# Mutating an antibody Fv against a PIN domain nuclease

The target was the PIN domain nuclease of a bacterial toxin-antitoxin system.

Target sequence: MRQVIDASVVLAWLLAERGGEAIEADGGPYCLSSVNLAEVLTKSVDRGLAVGEVMRLMKRLPIEHHDYARDDAALSAELRTATRVHGLSLGDRACLALGERLQLRVLTADAAWAAFDLGIDVHLIR

Starting Fv, numbered sequentially along each chain: VH: QVQLVQSGAEVKKPGSSVKVSCKASGYISTSYFTHWVRQAPGQGLEWIGYINVRSGKAEYNQKFKDKATITADESTNTAYMELSSLRSEDTAVYYCARHDDDRDYWGQGTLVTVSS VL: DIQMTQSPSTLSASVGDRVTITCSASSSVLFFHWYQQKPGKAPKLLIYTIDDLFSGVPARFSGSGSGTEFTLTISSLQPDDFATYYCHQRLQQPYTFGQGTKVEVK

Co-folded model of the target and the binder:
């Protein structure tokens, strides 16, 4: 099932955390914004993990990479008003913008996203 | 080409300290983590800790938290490990290592012998 | 702590033999590696991230596994392969090695 994933979903799989089993090699494709890829790699470096090892492991998943484009920037800005109270980052809104643009479900491990009435189909992996 | 060159072998008395150096030569573009690993005679490999040589932040195996102090000098691209209050069971070869993308570099090892 | 348990501890083999070494982790890991070490030398990376052959390592070496169970295979043992092999995880601190498997001449 083609769906959008955020950094928390990739990290849960990568780090063998609870809920990470929701993404599978024979699932997907999983659409990932380049902004969320940057988040995955940044948090991995913060944990002492080599970027090359992380990228190599991610090739095991059917990830469909999407550049963060001008239209995504516009959608991210429009989402700011609805998400401001809950403090969603630019990266979070980039993920949601991709979901809106592709008209796909968005998977996340962040329970805070379930509190929004965004008109975007958001699903929690845990 | 990256090489890790360690300081020479040391013979120390119990209760003293030793500081082992690990100098990286060549460019190291994407990883800043220098790890320290020890191997006692006839024994396996044991991770001591690492340092991010850019930030100076070190992380330790709890077993070695009171034994080892890991530091770095970014200007010389050198990491250091100081072992304090040496005992005979600290006799081992100490390796530094760096894991840089799909590249894996190890120093030649430094034998530290603790004997009276 | 993630415990890494190798089997066997020692393996006697002849040139040409197929050699299999296993490693069991106490919890699931993806940052899993195999190292080779010869006496007086630093360890050498053989297999990176479970099953990726490191640059310059002969094709007779392969890795497999998932979750908590991993295998290093040498399809046809060569004289250069008599050494000690370690599995290693870099997922959770403290980063840990298996106890080692010595492959020696029969």
């Amino acid at each position: 099932m083609r769906q959008v994933i955020d950094a928390s979903v990739v990290l849960a799989w990568l780090l063998a955390e609870r809920g990470g089993e929701a993404i599978e090699a024979d699932g997907g494709p999983y659409c990932l914004s380049s902004v969320n890829l940057a988040e995955v790699l940044t948090k991995s470096v913060d944990r002492g993990l080599a970027v090359g090892e992380v990228m190599r492991l991610m090739k095991r998943l059917p990830i469909e990479h999407h550049d963060y484009a001008r239209d995504d920037a516009a959608l991210s800005a429009e989402l700011r008003t609805a998400t401001r109270v809950h403090g969603l980052s630019l990266g979070d809104r980039a993920c949601l913008a991709l979901g809106e643009r592709l008209q796909l479900r968005v998977l996340t491990a962040d329970a805070a996203w379930a509190a929004f009435d965004l008109g975007i189909d958001v699903h929690l992996i845990r | 080409q990256v090489q890790l060159v360690q300081s020479g072998a040391e013979v120390k008395k119990p209760g003293s300290s030793v500081k082992v150096s690990c100098k990286a030569s060549g460019y190291i573009s994407t990883s800043y983590f220098t790890h320290w690993v020890r191997q006692a005679p006839g024994q396996g490999l044991e991770w001591i800790g690492y340092i991010n040589v850019r930030s100076g932040k070190a992380e330790y195996n709890q077993k070695f938290k009171d034994k080892a102090t890991i530091t770095a000098d970014e200007s010389t691209n050198t990491a250091y490990m100081e072992l304090s209050s040496l005992r005979s069971e600290d006799t081992a070869v100490y390796y530094c290592a760096r894991h840089d993308d799909d590249r894996d570099y190890w120093g030649q090892g430094t034998l530290v012998t603790v004997s009276s | 702590d993630i415990q890494m348990t190798q089997s066997p501890s020692t393996l006697s083999a002849s040139v040409g033999d197929r050699v299999t070494i296993t490693c069991s982790a106490s919890s699931s890991v993806l940052f899993f590696h195999w190292y080779q070490q010869k006496p007086g030398k630093a360890p050498k990376l053989l297999i990176y991230t479970i099953d990726d052959l490191f640059s310059g390592v002969p094709a007779r070496f392969s890795g497999s596994g998932s979750g908590t169970e991993f295998t290093l295979t040498i399809s046809s043992l060569q004289p250069d392969d008599f050494a000690t092999y370690y599995c290693h995880q870099r997922l959770q601190q403290p980063y840990t090695f298996g106890q080692g498997t010595k492959v020696e001449v029969k």

Every structure here, and every gain, loss or neutral effect, was estimated by computation rather than measured.

1. Light-chain T49R/D51R scored below the starting design, which remained the current lead. In CDR-L2, T49 had rested against target L57 and hydrogen-bonded through its backbone to target R60, while D51 formed a salt bridge with R60. The mutant could not be placed reliably, but putting two arginines beside a target arginine probably turned attraction into repulsion.

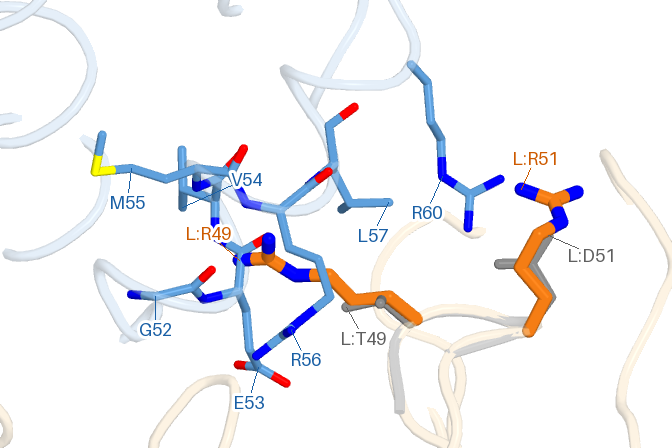
Light-chain T49R/D51R, overlaid on the earlier design's pose near target R56, L57 and R60, with old side chains gray, new ones orange and target residues blue. In every panel, a dashed line is a polar contact in that particular model; the text goes by what most predictions agree on, which may be fewer bonds.

2. With light-chain L30K, predicted affinity was higher, and this design became the current lead. The CDR-L1 leucine had packed against target W13, L14 and L57, and lysine touched the same residues, so the contacts did not explain the gain. Possibly its long carbon chain preserved the packing while its charged tip was better suited to water.

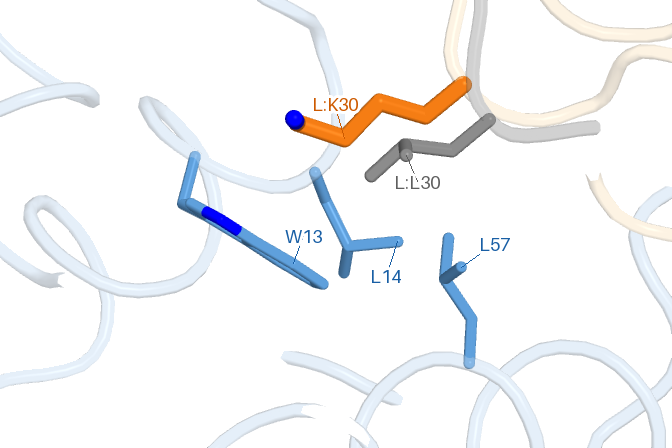
Light-chain L30K with target W13, L14 and L57.

3. Heavy-chain F33N was computed to be unfavorable and was dropped. The CDR-H1 phenylalanine had lain across target V45, G48, L49 and A50, where a helix runs into a loop, whereas asparagine only grazed G48. A small polar side chain seemed a poor substitute for a broad ring on this largely nonpolar patch.

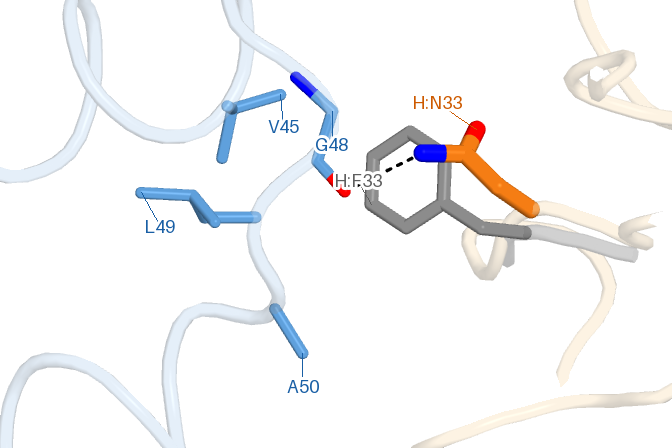
Heavy-chain F33N with target V45, G48, L49 and A50.

4. For heavy-chain D100A, the predicted effect was strongly negative, so the aspartate stayed. This CDR-H3 residue had made only marginal contact with target A50, G52 and E53, and the alanine design yielded no trustworthy model of the complex. Such light contacts did not account for so large a loss.

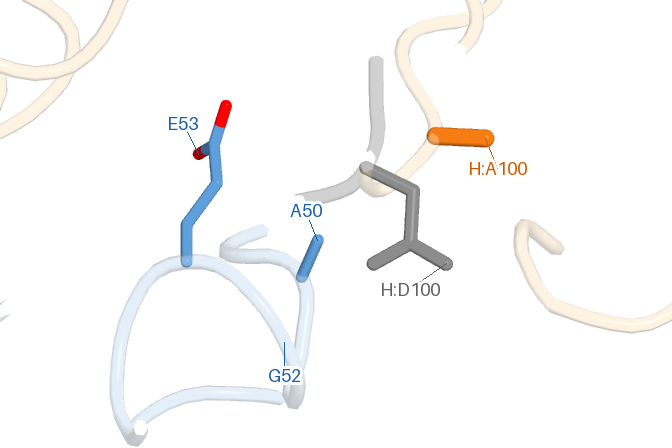
Heavy-chain D100A near target A50, G52 and E53.

5. Heavy-chain Y50V scored far below the current lead and was discarded. The CDR-H2 tyrosine had pressed against target G48 and hydrogen-bonded to its backbone, which is accessible because glycine has no side chain. How the mutant would sit was uncertain. Valine, short, branched and without a polar group, may have been ill suited to facing that bare backbone.

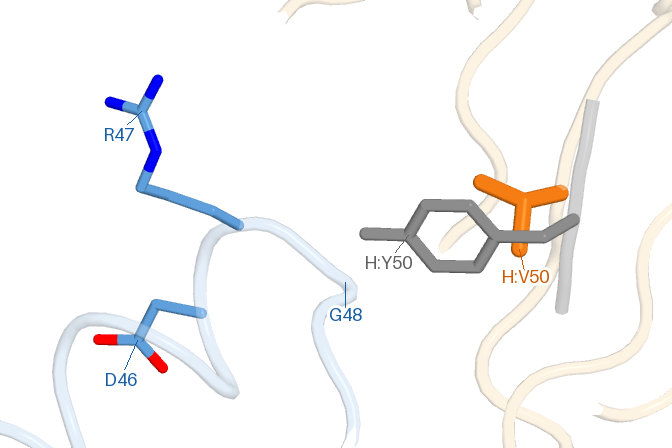
Heavy-chain Y50V with target D46, R47 and G48.

6. The design with heavy-chain D101G/light-chain Y95F was expected to be a stronger binder and became the current lead. In CDR-H3, D101 had touched target G52 and formed a salt bridge with target R56; glycine instead hydrogen-bonded to R56 through its backbone. In CDR-L3, removing the tyrosine hydroxyl cost a hydrogen bond to the backbone of target R47, leaving a faint contact. Elsewhere, light-chain Y48 gained a hydrogen bond to the backbone of target E53 and light-chain F54 met target R56, although light-chain D52 lost a salt bridge to target R60. Glycine may have let the Fv settle better against this helix, but neither mutation was tested alone.

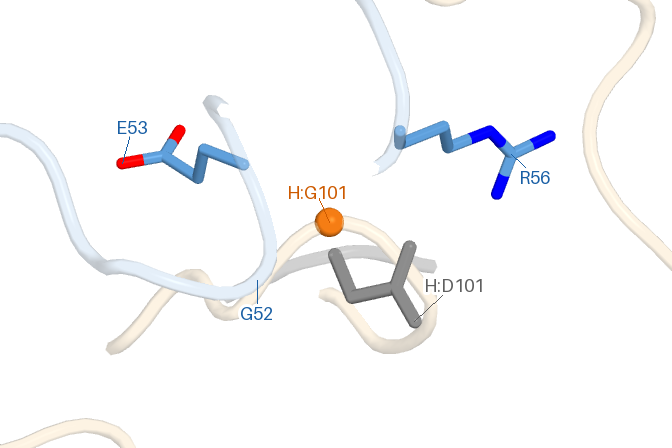
Heavy-chain D101G with target G52, E53 and R56.

7. Light-chain R90Y/L91R lowered predicted affinity, and neither CDR-L3 mutation was kept. R90 had formed a salt bridge with target E53; tyrosine instead lay against target L49 and E53 and hydrogen-bonded to the backbone of G48. At position 91, arginine kept leucine's contact with target L15 and bonded to its backbone, but the bond to target R47 disappeared. Heavy-chain H99 and D100 gained hydrogen bonds, while heavy-chain G101 and light-chain Y48 lost theirs. The new contacts apparently did not make up for the lost charge pair and the altered hold on the helix.

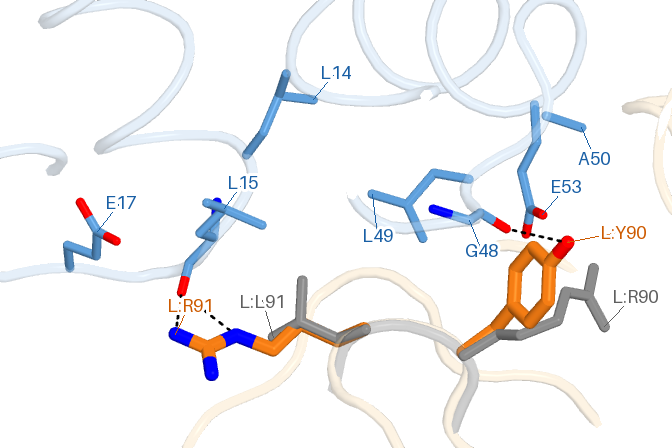
Light-chain R90Y/L91R with target residues including L15, G48, L49 and E53.

8. Heavy-chain Y32I was computed to be roughly neutral, and the current lead stood. The CDR-H1 tyrosine had no consistent contact with the target, and isoleucine merely brushed target V45. Unlike its neighbor, heavy-chain F33, this position seemed to contribute little to the interface.

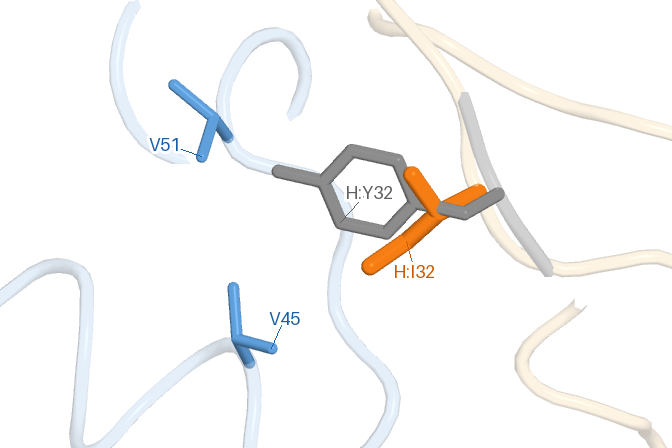
Heavy-chain Y32I near target V45 and V51.

9. The predicted effect of light-chain K30I/Y48R was negative, and the pair was set aside. K30 had packed against target W13 and L14, whereas isoleucine met W13 and L57. Y48, a framework residue, had leaned on target E53 and R56 and hydrogen-bonded to the E53 backbone. Arginine kept only the R56 contact, bringing two positive charges together. Light-chain T49 also lost a hydrogen bond to target R60, and light-chain F54 parted from target R56. Repulsion was a plausible cause, though the loss of the lysine could have contributed.

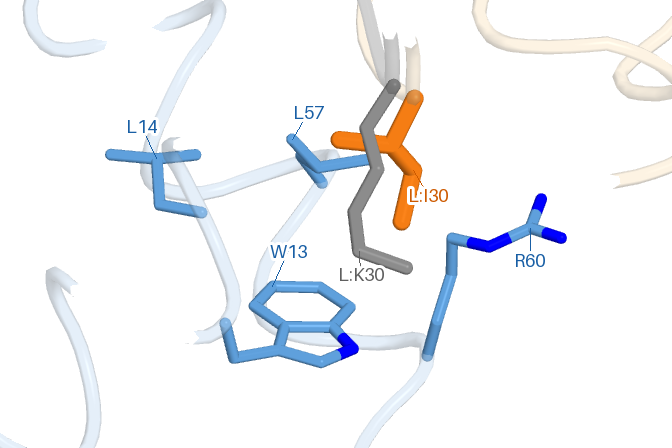
Light-chain K30I with target W13, L14, L57 and R60.

10. Light-chain F95G was expected to give a weaker binder, so phenylalanine was retained. The ring had only skimmed target R47, and glycine made no lasting contact, a difference that hardly explained the outcome. The ring may have supported CDR-L3 or the pairing of the two antibody chains, which a flexible glycine would do poorly.

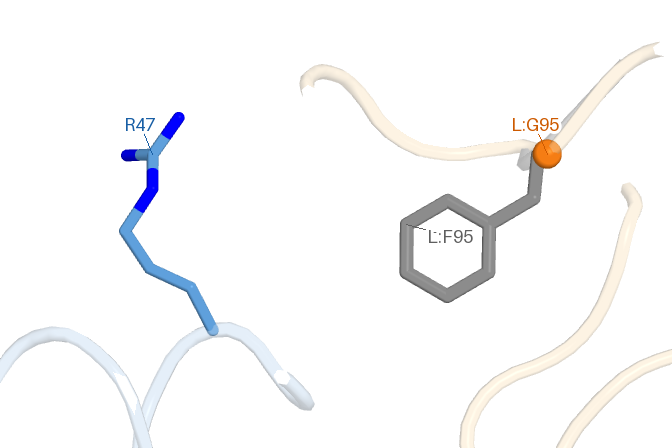
Light-chain F95G near target R47.

11. Heavy-chain G101K/light-chain K30M scored below the current lead and was not carried forward. Lysine at heavy-chain 101 touched target G52 but lacked glycine's backbone hydrogen bond to target R56. Methionine at light-chain 30 kept target W13 and L14 and added L57. Light-chain T49 and D52 gained some packing, but heavy-chain F33 lost target L49 and A50, and light-chain Y48 lost its bond to the target E53 backbone. A long side chain in CDR-H3 may have displaced the Fv, although the two effects could not be separated.

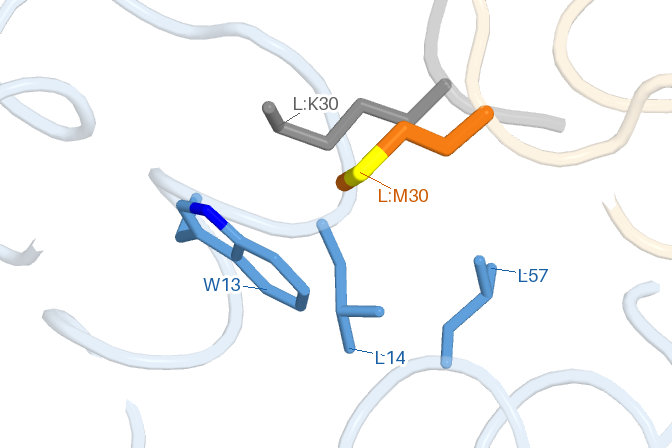
Light-chain K30M with target W13, L14 and L57.

12. Light-chain L91N was computed to be favorable and joined the mutations of designs 2 and 6 in the current lead. Leucine had rested on target L15, with its own backbone bonded to target R47. Asparagine instead hydrogen-bonded to the backbone of target L14 and L15. Backbone groups at the end of a helix often lack partners, so a short amide plausibly suited this spot. Light-chain K30 also gained a bond to the backbone of target W13, and heavy-chain D100 a backbone-to-backbone bond with target E53, while light-chain F31 lost contact with that glutamate.

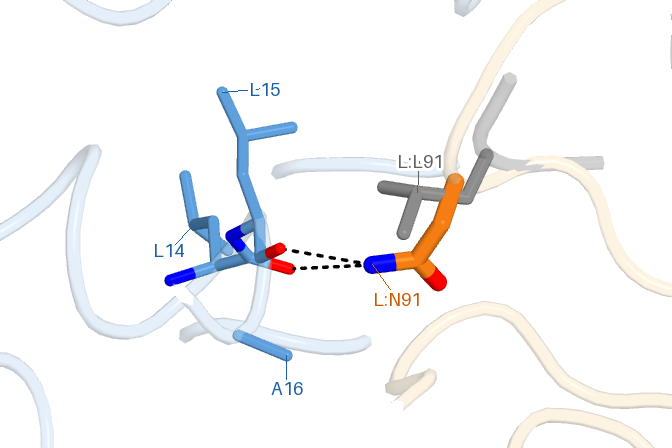
Light-chain L91N with target L14, L15 and A16.

13. With heavy-chain D100E/light-chain F95W, predicted affinity was lower, and the current lead was unchanged. Glutamate lost the backbone bond to target E53 and scarcely reached target A50. Tryptophan added target L49 to phenylalanine's glancing contacts with R47 and G48, without packing firmly. Some light-chain contacts appeared, including a hydrogen bond from H33 to target E53, but heavy-chain G101 and D102 lost their hydrogen bond and salt bridge, respectively, to target R56. Either larger side chain might have pushed CDR-H3 out of position.

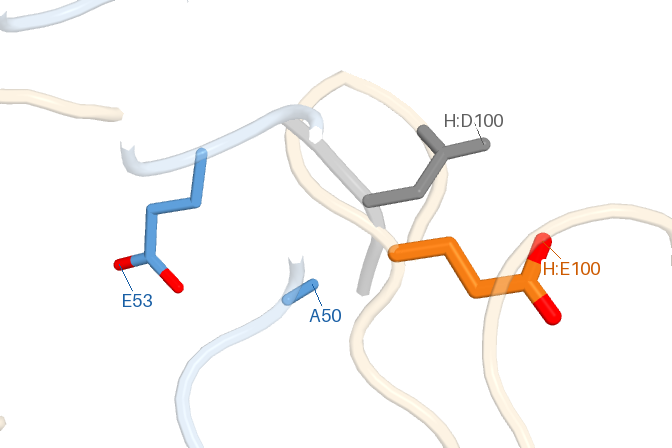
Heavy-chain D100E near target A50 and E53.

14. Heavy-chain V53I scored about level with the current lead and was not adopted. Neither side chain at this CDR-H2 position engaged the target consistently, so the extra carbon presumably had little to gain or disturb.

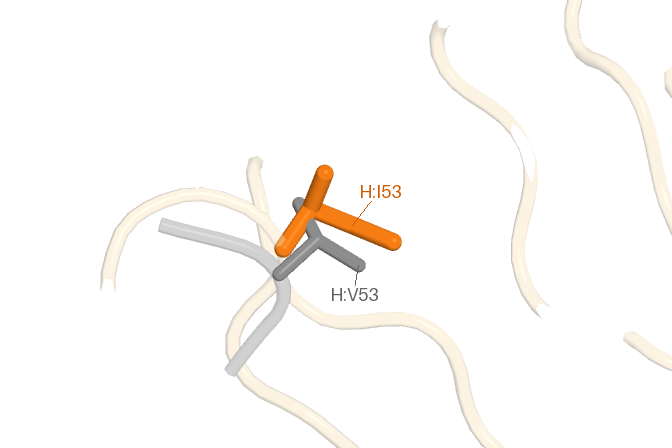
Heavy-chain V53I, with no target residue near enough to be drawn.

15. For heavy-chain Y50N/D102I, the predicted effect was about neutral, and the current lead stayed. Asparagine gave up tyrosine's hydrogen bond and packing at target G48 for a slight touch. In CDR-H3, isoleucine reduced the salt bridge with target R56 to a marginal contact, while heavy-chain H99 gained packing against target E53. The contacts did not readily explain why these losses were tolerated. Polar asparagine may have suited the target backbone better than valine did in design 5, but the surrounding sequence also differed.

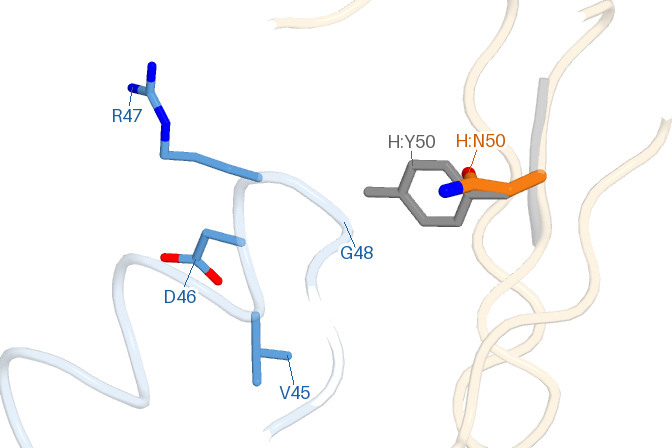
Heavy-chain Y50N with target V45, D46, R47 and G48.

16. The design with heavy-chain D100T/D102Y was expected to be a weaker binder and was dropped. Threonine preserved the backbone bond to target E53. Tyrosine exchanged the salt bridge with target R56 for packing against target G52 and R56 and a hydrogen bond to target K59. Losing that salt bridge had been tolerated in design 15, so the bulk of tyrosine, the threonine, or the removal of both negative charges seemed a likelier cause.

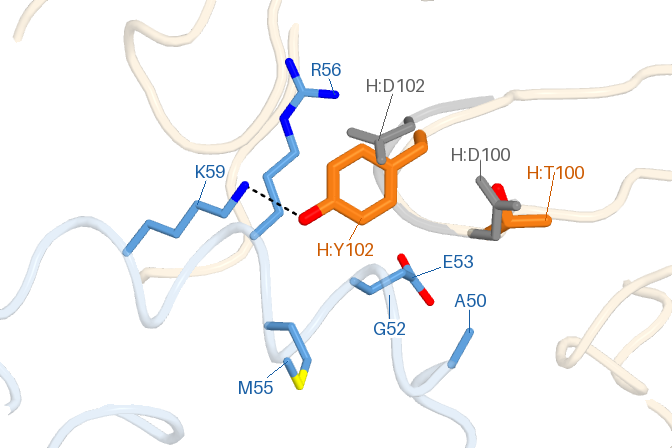
Heavy-chain D100T/D102Y with target residues including G52, E53, R56 and K59.

17. Heavy-chain D100L/light-chain V29F left predicted affinity about the same and was not kept. Leucine lost the backbone bond to target E53 and only brushed target G52 and E53. In CDR-L1, phenylalanine grazed target A16 just as valine had. Light-chain K30 gained contact with target L57, and light-chain N91 traded its bonds to target L14 and L15 for one from its backbone to target R47. Aspartate thus appeared replaceable at heavy-chain 100 in this setting, though the contacts did not show why this design fared so differently from the alanine design.

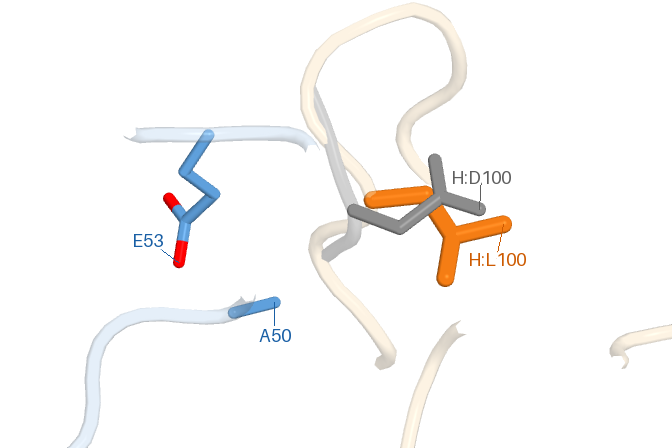
Heavy-chain D100L near target A50 and E53.

The best overall was design 12, which carried heavy-chain D101G and light-chain L30K/L91N/Y95F. Its predicted affinity was far higher than that of the starting design, and its interface was modelled with confidence.

Final sequence: VH: QVQLVQSGAEVKKPGSSVKVSCKASGYISTSYFTHWVRQAPGQGLEWIGYINVRSGKAEYNQKFKDKATITADESTNTAYMELSSLRSEDTAVYYCARHDGDRDYWGQGTLVTVSS VL: DIQMTQSPSTLSASVGDRVTITCSASSSVKFFHWYQQKPGKAPKLLIYTIDDLFSGVPARFSGSGSGTEFTLTISSLQPDDFATYYCHQRNQQPFTFGQGTKVEVK

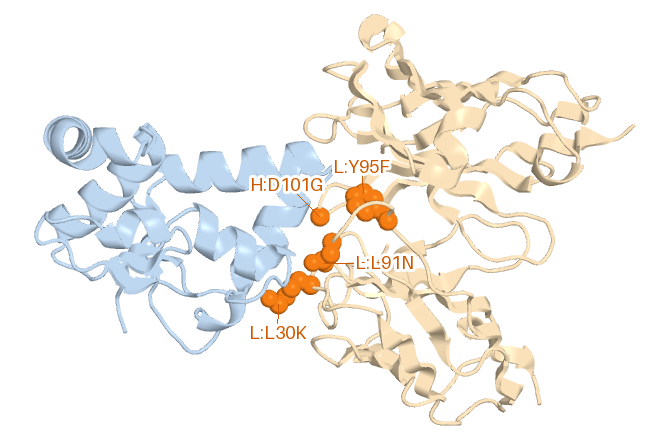
The whole final complex, with the target pale blue, the binder pale orange and the side chains that differ from the start as orange spheres.

Along the target helix bearing E53, R56 and R60, the predictions favored complementary charges. Light-chain R90 paired with target E53, light-chain D52 and heavy-chain D102 with target R56, and light-chain D51 with target R60. Light-chain Y48 and T49 added packing and hydrogen bonds, while heavy-chain D100 and G101 bonded through their backbones. Glycine at that last position was favored in combination with light-chain F95.

On the nonpolar patches, the favored designs kept aromatic rings: heavy-chain F33 over target V45 and G48 to A50, and light-chain F31 against target L14, L49, V54 and L57. Accessible target backbone was met by polar side chains, with light-chain K30 at W13, light-chain N91 at L14 and L15, light-chain Q93 at R47 and heavy-chain Y50 at G48.

The predictions disfavored designs that put new positive charges near target R56 or R60, or that removed light-chain R90, although these all involved paired mutations. Among single mutations, they argued against shrinking heavy-chain F33 or light-chain F95, and most strongly against heavy-chain Y50V and D100A, even though other replacements at those two positions were tolerated in combination.